Design review of a minibinder against a Thermofilum thioredoxin domain-containing protein

The starting design is a helical minibinder of 67 residues: NSEEEELKKLKRRVKAYIKVFKNDKKVRRQLKKVLKEIDKSGLSIKEKYKMVDKILENAFRQTRIIQ

Its target is a thioredoxin domain-containing protein from Thermofilum: MRGTERLEEGLSQNGVYVYGAGRWVLSEKIPLDADGFYVVYFSNTMCGACRKFNETWFKLTKELSGATFVVVLCDWFARSCRSETAKRLFEIFDVHVSPTLVFLVRENGKITRMYKHEGTITAEGFLAVFDAFKRALGEK

Predicted complex (target, then binder):
């Protein structure tokens, strides 16, 4: 529990974080290379809407399974980012709105399904999209 | 646990998708149309989910952002 509490309170260090074993762990590399289902939250330390969304994000990611949850944190998008890895992800996904969520599936080394949601989303909306991605995976 | 309860859940889910896609007129229109169709259709709940998922599949297209 201590790692989760600190991360939630200390989302000020720019970087890329991956959720695992009840806590968010800083990653030195882009953590999207393996096949799987990912939900990537692009956030800025200077963004008020992100602070409001954080409650929803941390609650849902603690409760949900079947995806790798990633936070990409900069001060203000790629142009003001103290993490080269986070900056690169903002650039790769062309993120210019925060919060932004990217739901994606990688299969056989390729992104086969993706949805980029710009702006806030409700918990119900998040769950609806999450469920749709999981259903698509189950049909294979 | 009844077919009526499963349909109610699906309709609630479709309404959530309509809100998610509020800025995409094409997808939103398709979801509103399907919402009416699943209410009146004699199809199984599984077939009704497939109708919804077909619309979502088109909205969740493959990309080459990372290769």

All structures and binding effects here are computed, not measured.

The binder's first helix lies along a target helix. Binder Arg13 pairs with target Asp131, Ala16 meets target Glu124, Tyr17 covers target Ala128 and Ala132, and Val20 and Phe21 reach Tyr115 on a target strand. From the third helix, Phe60 rests against target Arg113, Tyr115 and Phe133, while Asp53 and Glu57 form salt bridges with target Arg135 and Arg113, respectively. The binder's tail runs out to target Ile92 and Phe93. Each mutant is made from, and compared with, the best design so far, called the reference.

The Tyr17Leu replacement is predicted to leave the binder better able to bind. Tyrosine hydrogen-bonds to target Arg135 and the backbone of Ala128, whereas leucine keeps only the packing against Ala128. A compact nonpolar side chain may suit this alanine-lined surface better than a large ring with a polar tip. This mutant becomes the reference.

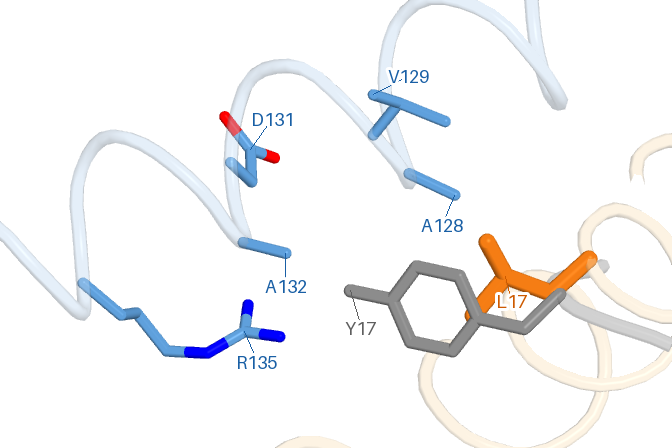
Tyr17Leu near target Ala128, Ala132 and Arg135, with the old side chain gray, the new one orange and target residues blue. Each close-up shows one of several predicted models, with close polar atoms joined by dashes; the discussion ignores those that don't recur across predictions.

The binder bearing Ile65Glu is expected to engage the target about as tightly as the reference does. In the tail, isoleucine has no lasting partner, while glutamate lies against target Lys110 without forming a salt bridge. That contact apparently adds little, and Ile65 stays.

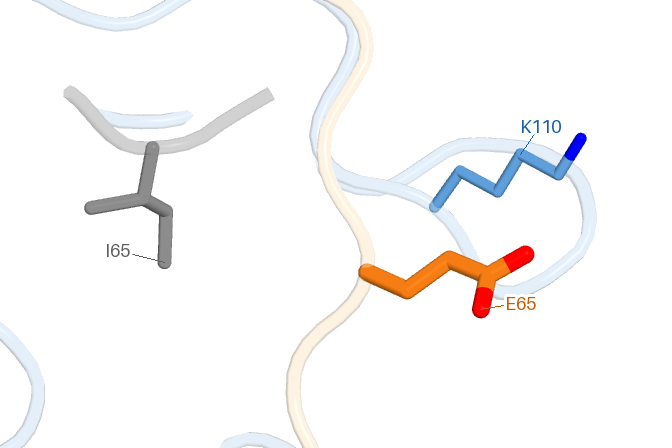
Ile65Glu beside target Lys110, with the old binder overlaid on the new pose.

With Arg12Ser/Asp53Phe in place, modelled binding is far looser. The first helix loses its salt bridge from position 12 to target Glu124, and Phe53 trades the bridge to target Arg135 for packing against Arg113 and Ala136. Either lost charge pair could be responsible, and neither replacement is kept.

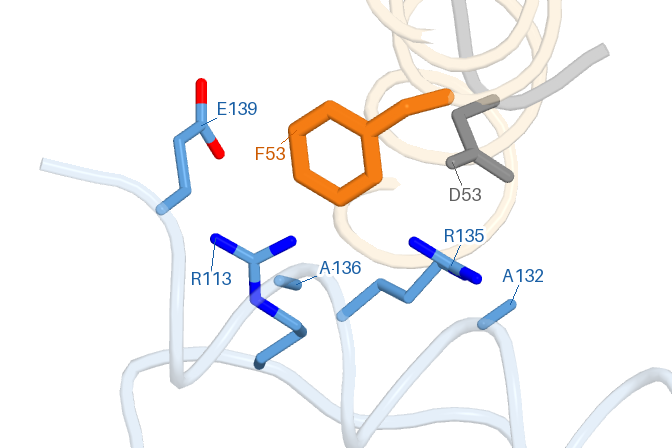
Asp53Phe among target Arg113, Arg135 and Ala136.

The Gln62Arg change hurts predicted binding. At the start of the tail, Gln62 makes a backbone hydrogen bond with target Arg113, whereas arginine finds no stable contact. A positive charge may be unwelcome near that target arginine. The reference stands.

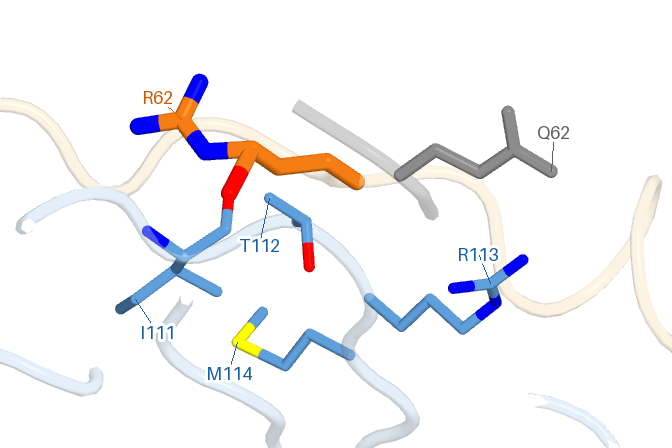
Gln62Arg alongside the target strand from Ile111 to Met114.

Arg13Lys/Leu17Phe is computed to render the binder far less potent at binding. Lysine gives up the salt bridges of Arg13 to target Glu124 and Asp131, while phenylalanine reaches target Val129 as well as Ala128. The ring may be too bulky here, but the two effects cannot be separated, and both replacements are dropped.

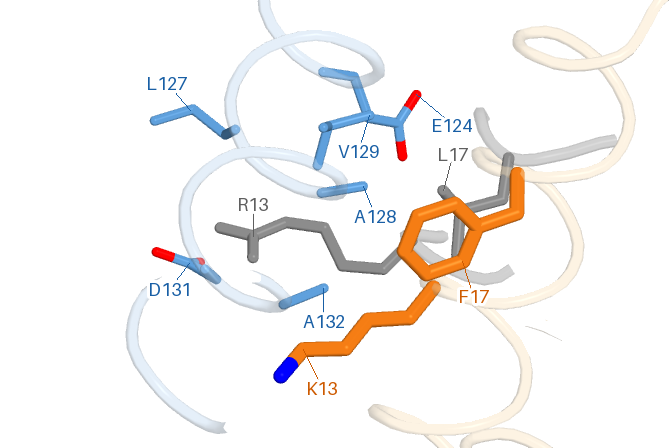
Arg13Lys/Leu17Phe facing target Glu124, Ala128, Val129 and Asp131.

The Arg13Val/Gln62Asn mutant is predicted to be better able to bind. Val13 loses the same salt bridges and only grazes target Ala128, and Asn62 loses the backbone bond to target Arg113. Binder Val20 gains contact with target Val129, but so it does in less successful mutants, leaving the improvement unexplained. Both replacements enter the reference.

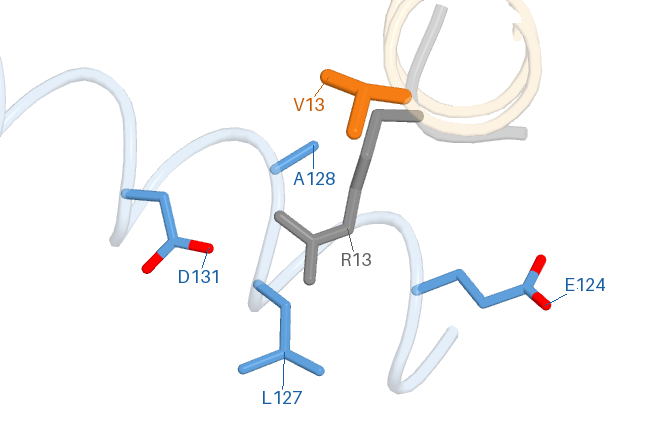
Arg13Val opposite target Glu124, Leu127, Ala128 and Asp131.

The binder carrying Asp53Gly is expected to hold the target far less tightly than the reference. The salt bridge to target Arg135 disappears, as does the packing of binder Tyr49 against that arginine. This single replacement suggests that the charge pair matters, although glycine may also destabilize the third helix. Asp53 stays.

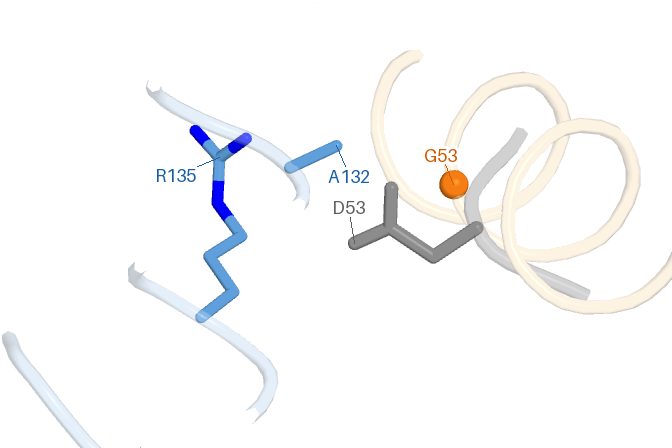
Asp53Gly near target Ala132 and Arg135.

With Phe60Tyr/Arg61Gln in place, the binder is modelled to bind much as before. Tyrosine preserves the ring's contacts with target Arg113, Tyr115 and Phe133. Gln61, unlike the arginine it replaces, engages the target strand, hydrogen-bonding to the backbone of Met114 and Lys116. The added contacts bring no net advantage, so the reference is unchanged.

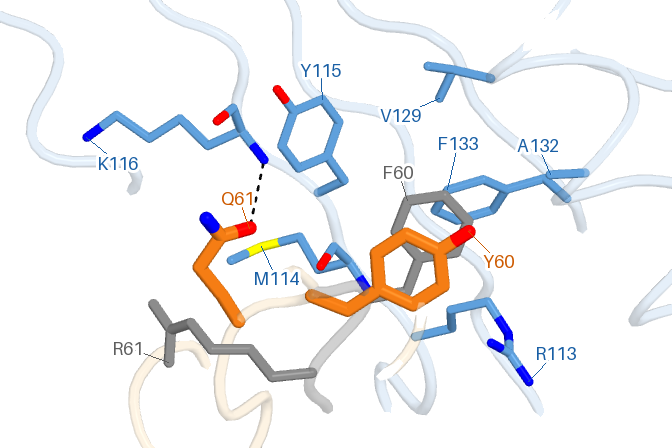
Phe60Tyr/Arg61Gln by target Phe133 and the strand from Arg113 to Lys116.

The Phe21Ala/Asp53Glu change badly hurts predicted binding. Alanine removes the ring that rests on target Tyr115, and glutamate lengthens the acid that pairs with target Arg135. The mutant cannot be placed reliably on the target, so its contacts are unknown and neither replacement can be singled out. Both are discarded.

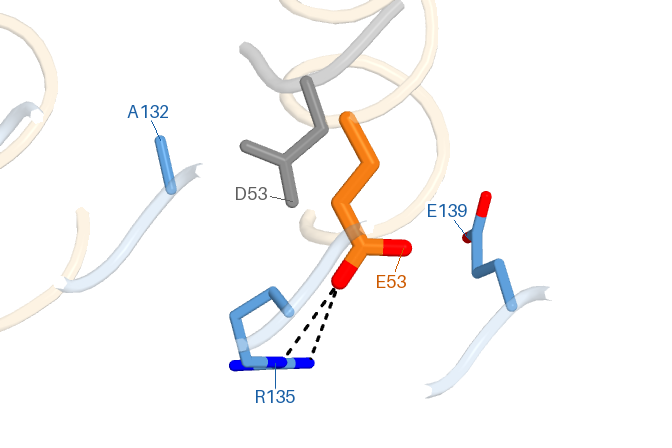
Asp53Glu with target Ala132, Arg135 and Glu139.

Leu17Gln is computed to make the binder far less potent at binding. Glutamine still lies against target Ala128 and adds a hydrogen bond to its backbone. Tyrosine offers such a bond too and also trails leucine, which suggests that it does not repay the cost of taking a polar group out of water here. Leu17 stays.

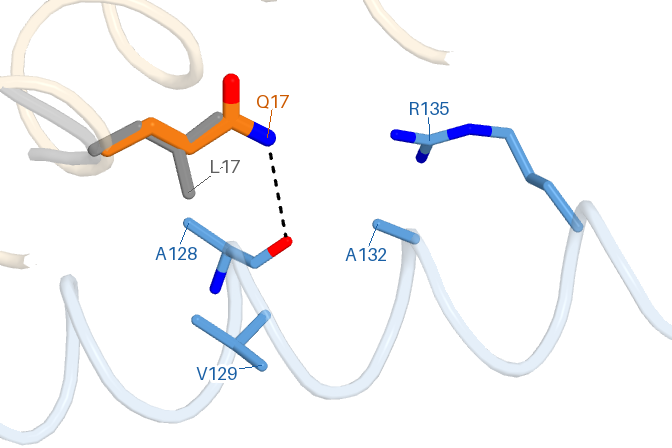
Leu17Gln over target Ala128, Val129 and Ala132.

The Glu57Asn/Phe60Gly mutant is predicted to be much less able to bind. Asn57 hydrogen-bonds to target Arg113, which the glutamate only brushes, but Gly60 loses all packing against target Arg113, Tyr115 and Phe133, and the binder shifts position. The missing ring is the likelier cause, though the pair does not prove it. Neither is retained.

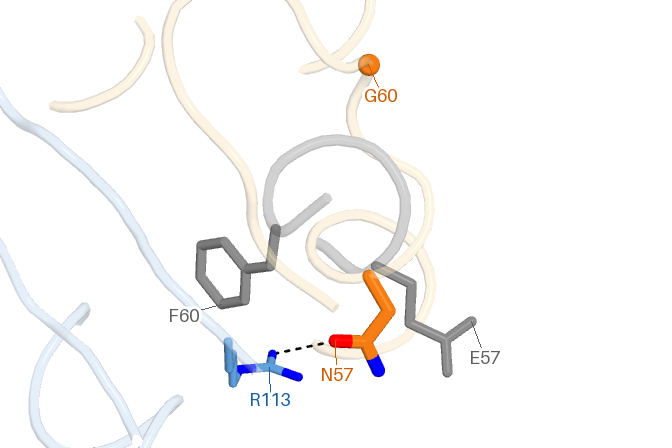
Glu57Asn/Phe60Gly around target Arg113, with the old binder overlaid on the new pose.

The binder bearing Asn58Pro/Ile66Asn is expected to engage the target more tightly than the reference does. Ile66 has no settled contact in the reference, whereas Asn66 rests on target Ile92 and hydrogen-bonds to the backbone of Glu91 and Ile92. Binder Thr63 also settles against target Ile111 and Thr112, and Glu57 regains its bridge to target Arg113. A better anchored tail is a plausible reason, but Pro58, though not itself in contact, may contribute by reshaping the end of the third helix. Both are carried forward.

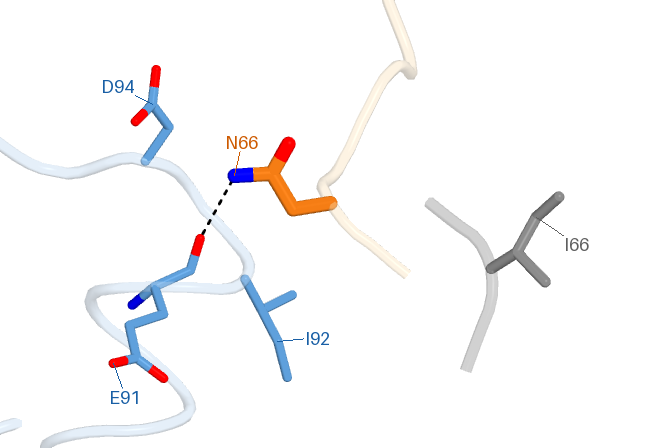
Ile66Asn near target Glu91, Ile92 and Asp94, with the old binder overlaid on the new pose.

With Val20Ser/Asp53Glu in place, modelled binding is far looser. Val20 sits among target Tyr115, Ile121, Gly125 and Val129, a largely nonpolar patch that should suit serine poorly. However, Glu53 is again present, and again no reliable binding arrangement emerges, so the longer acid could equally be at fault. The reference stands.

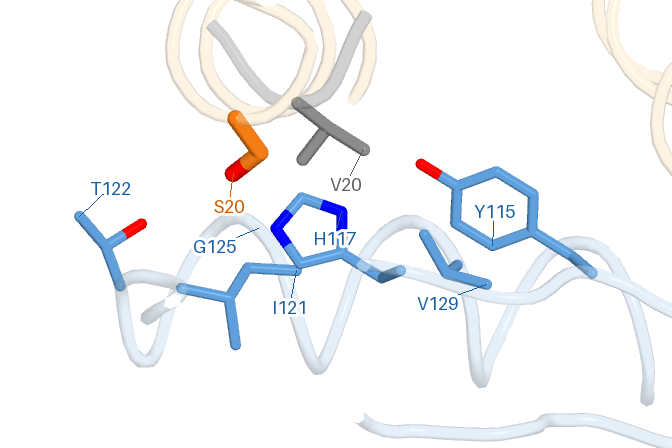
Val20Ser among target Tyr115, Ile121, Gly125 and Val129.

The Phe60Ser/Gln67Asn change severely hurts predicted binding. Serine keeps the backbone bond to target Met114 and hydrogen-bonds to Arg113, but no longer reaches Tyr115, Ala132 or Phe133. The binder's last residue has only glancing contacts in either form, so the lost aromatic packing is the more probable cause. Both are dropped.

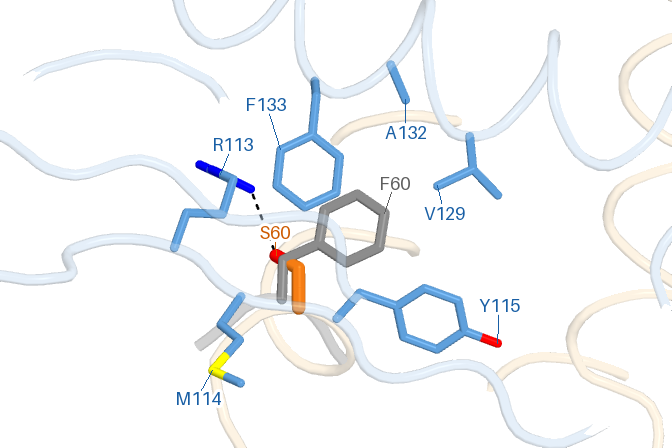
Phe60Ser facing target Arg113, Met114, Tyr115 and Phe133.

Phe60His is computed to render the binder far less potent at binding. Histidine retains most of phenylalanine's partners but loses target Ala132, and the tail's contacts with target Arg113 and Glu91 recede. These modest changes suggest that the site needs the size and hydrophobicity of a six-membered ring, which tyrosine also supplies. Phe60 stays.

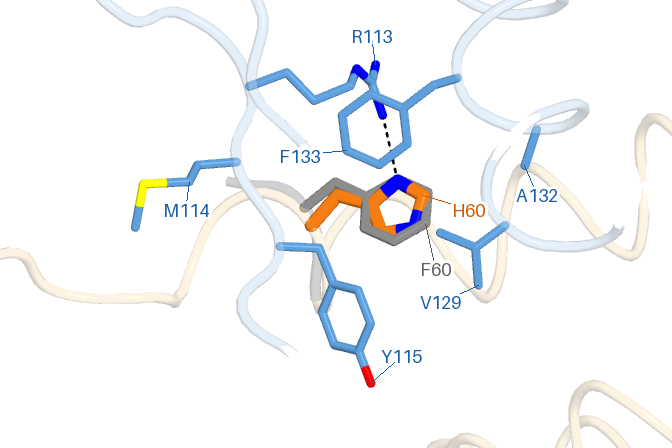
Phe60His among target Arg113, Tyr115, Ala132 and Phe133.

The Ala16Val/Arg64Gln mutant is predicted to be about as able to bind as the reference. Valine meets target Glu124 just as alanine does, and position 64 skims target Met114 either way. Binder Arg12 gains a salt bridge to Glu124 without evident benefit, and neither replacement is kept.

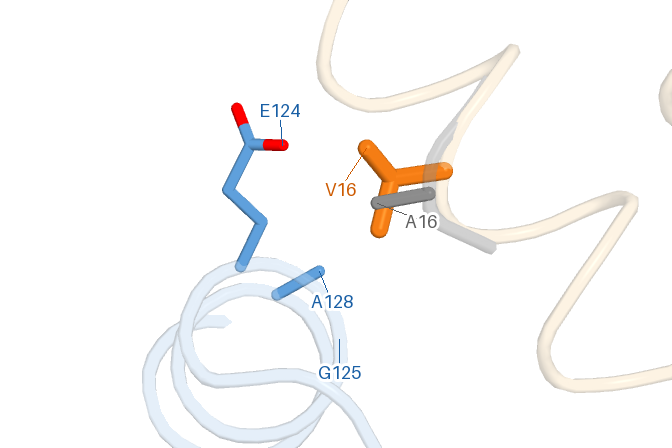
Ala16Val beside target Glu124, Gly125 and Ala128.

The binder carrying Leu17Val/Arg64Met is expected to hold the target less tightly than the reference. The shorter valine scarcely reaches target Ala128, while Met64 makes fuller contact with target Met114. The loss in the first helix plausibly outweighs any gain in the tail, though neither is tested alone. Both are set aside.

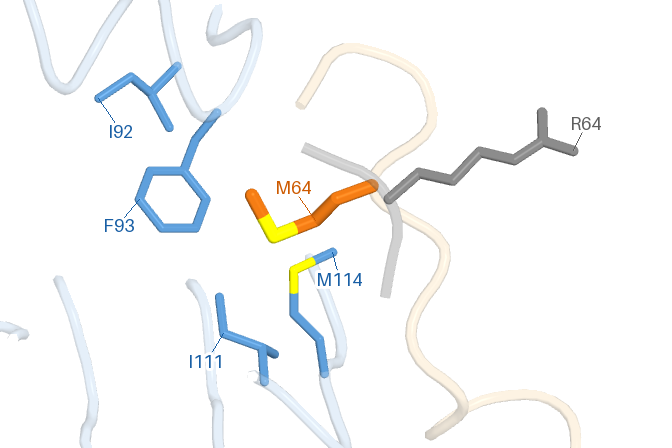
Arg64Met near target Ile92, Phe93, Ile111 and Met114.

The best design overall carries Arg13Val/Tyr17Leu/Asn58Pro/Gln62Asn/Ile66Asn and is predicted to bind far better than the starting design, with a confidently modelled interface: NSEEEELKKLKRVVKALIKVFKNDKKVRRQLKKVLKEIDKSGLSIKEKYKMVDKILEPAFRNTRINQ

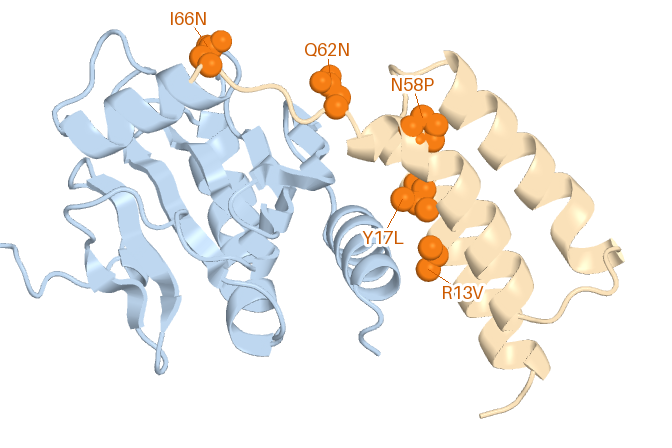
The whole final complex, with the target pale blue, the binder pale orange and side chains that differ from the start as orange spheres.

For this target, the predictions favor a nonpolar core with acidic residues at its edge. Binder position 60 needs a large aromatic side chain against target Arg113, Tyr115 and Phe133, with phenylalanine retained and tyrosine tolerated in a paired replacement. Position 17 does best with leucine over target Ala128. Val20 and Phe21 are worth keeping against target Tyr115, although each is only tested alongside Asp53Glu. At the edge, the favored arrangement pairs Asp53 with target Arg135 and Glu57 with target Arg113. In the tail, it lays Thr63 along the target strand, Ile65 against target Ile92, Phe93, Ile111 and Met114, and Asn66, introduced with Pro58, on the target backbone at Glu91 and Ile92.

The predictions argue against small side chains or histidine at position 60, polar groups at position 17, and giving up Asp53, since every mutant lacking it fares far worse. The salt bridges from position 13 appear dispensable, and extra hydrogen bonds do not seem to make up for a less hydrophobic core.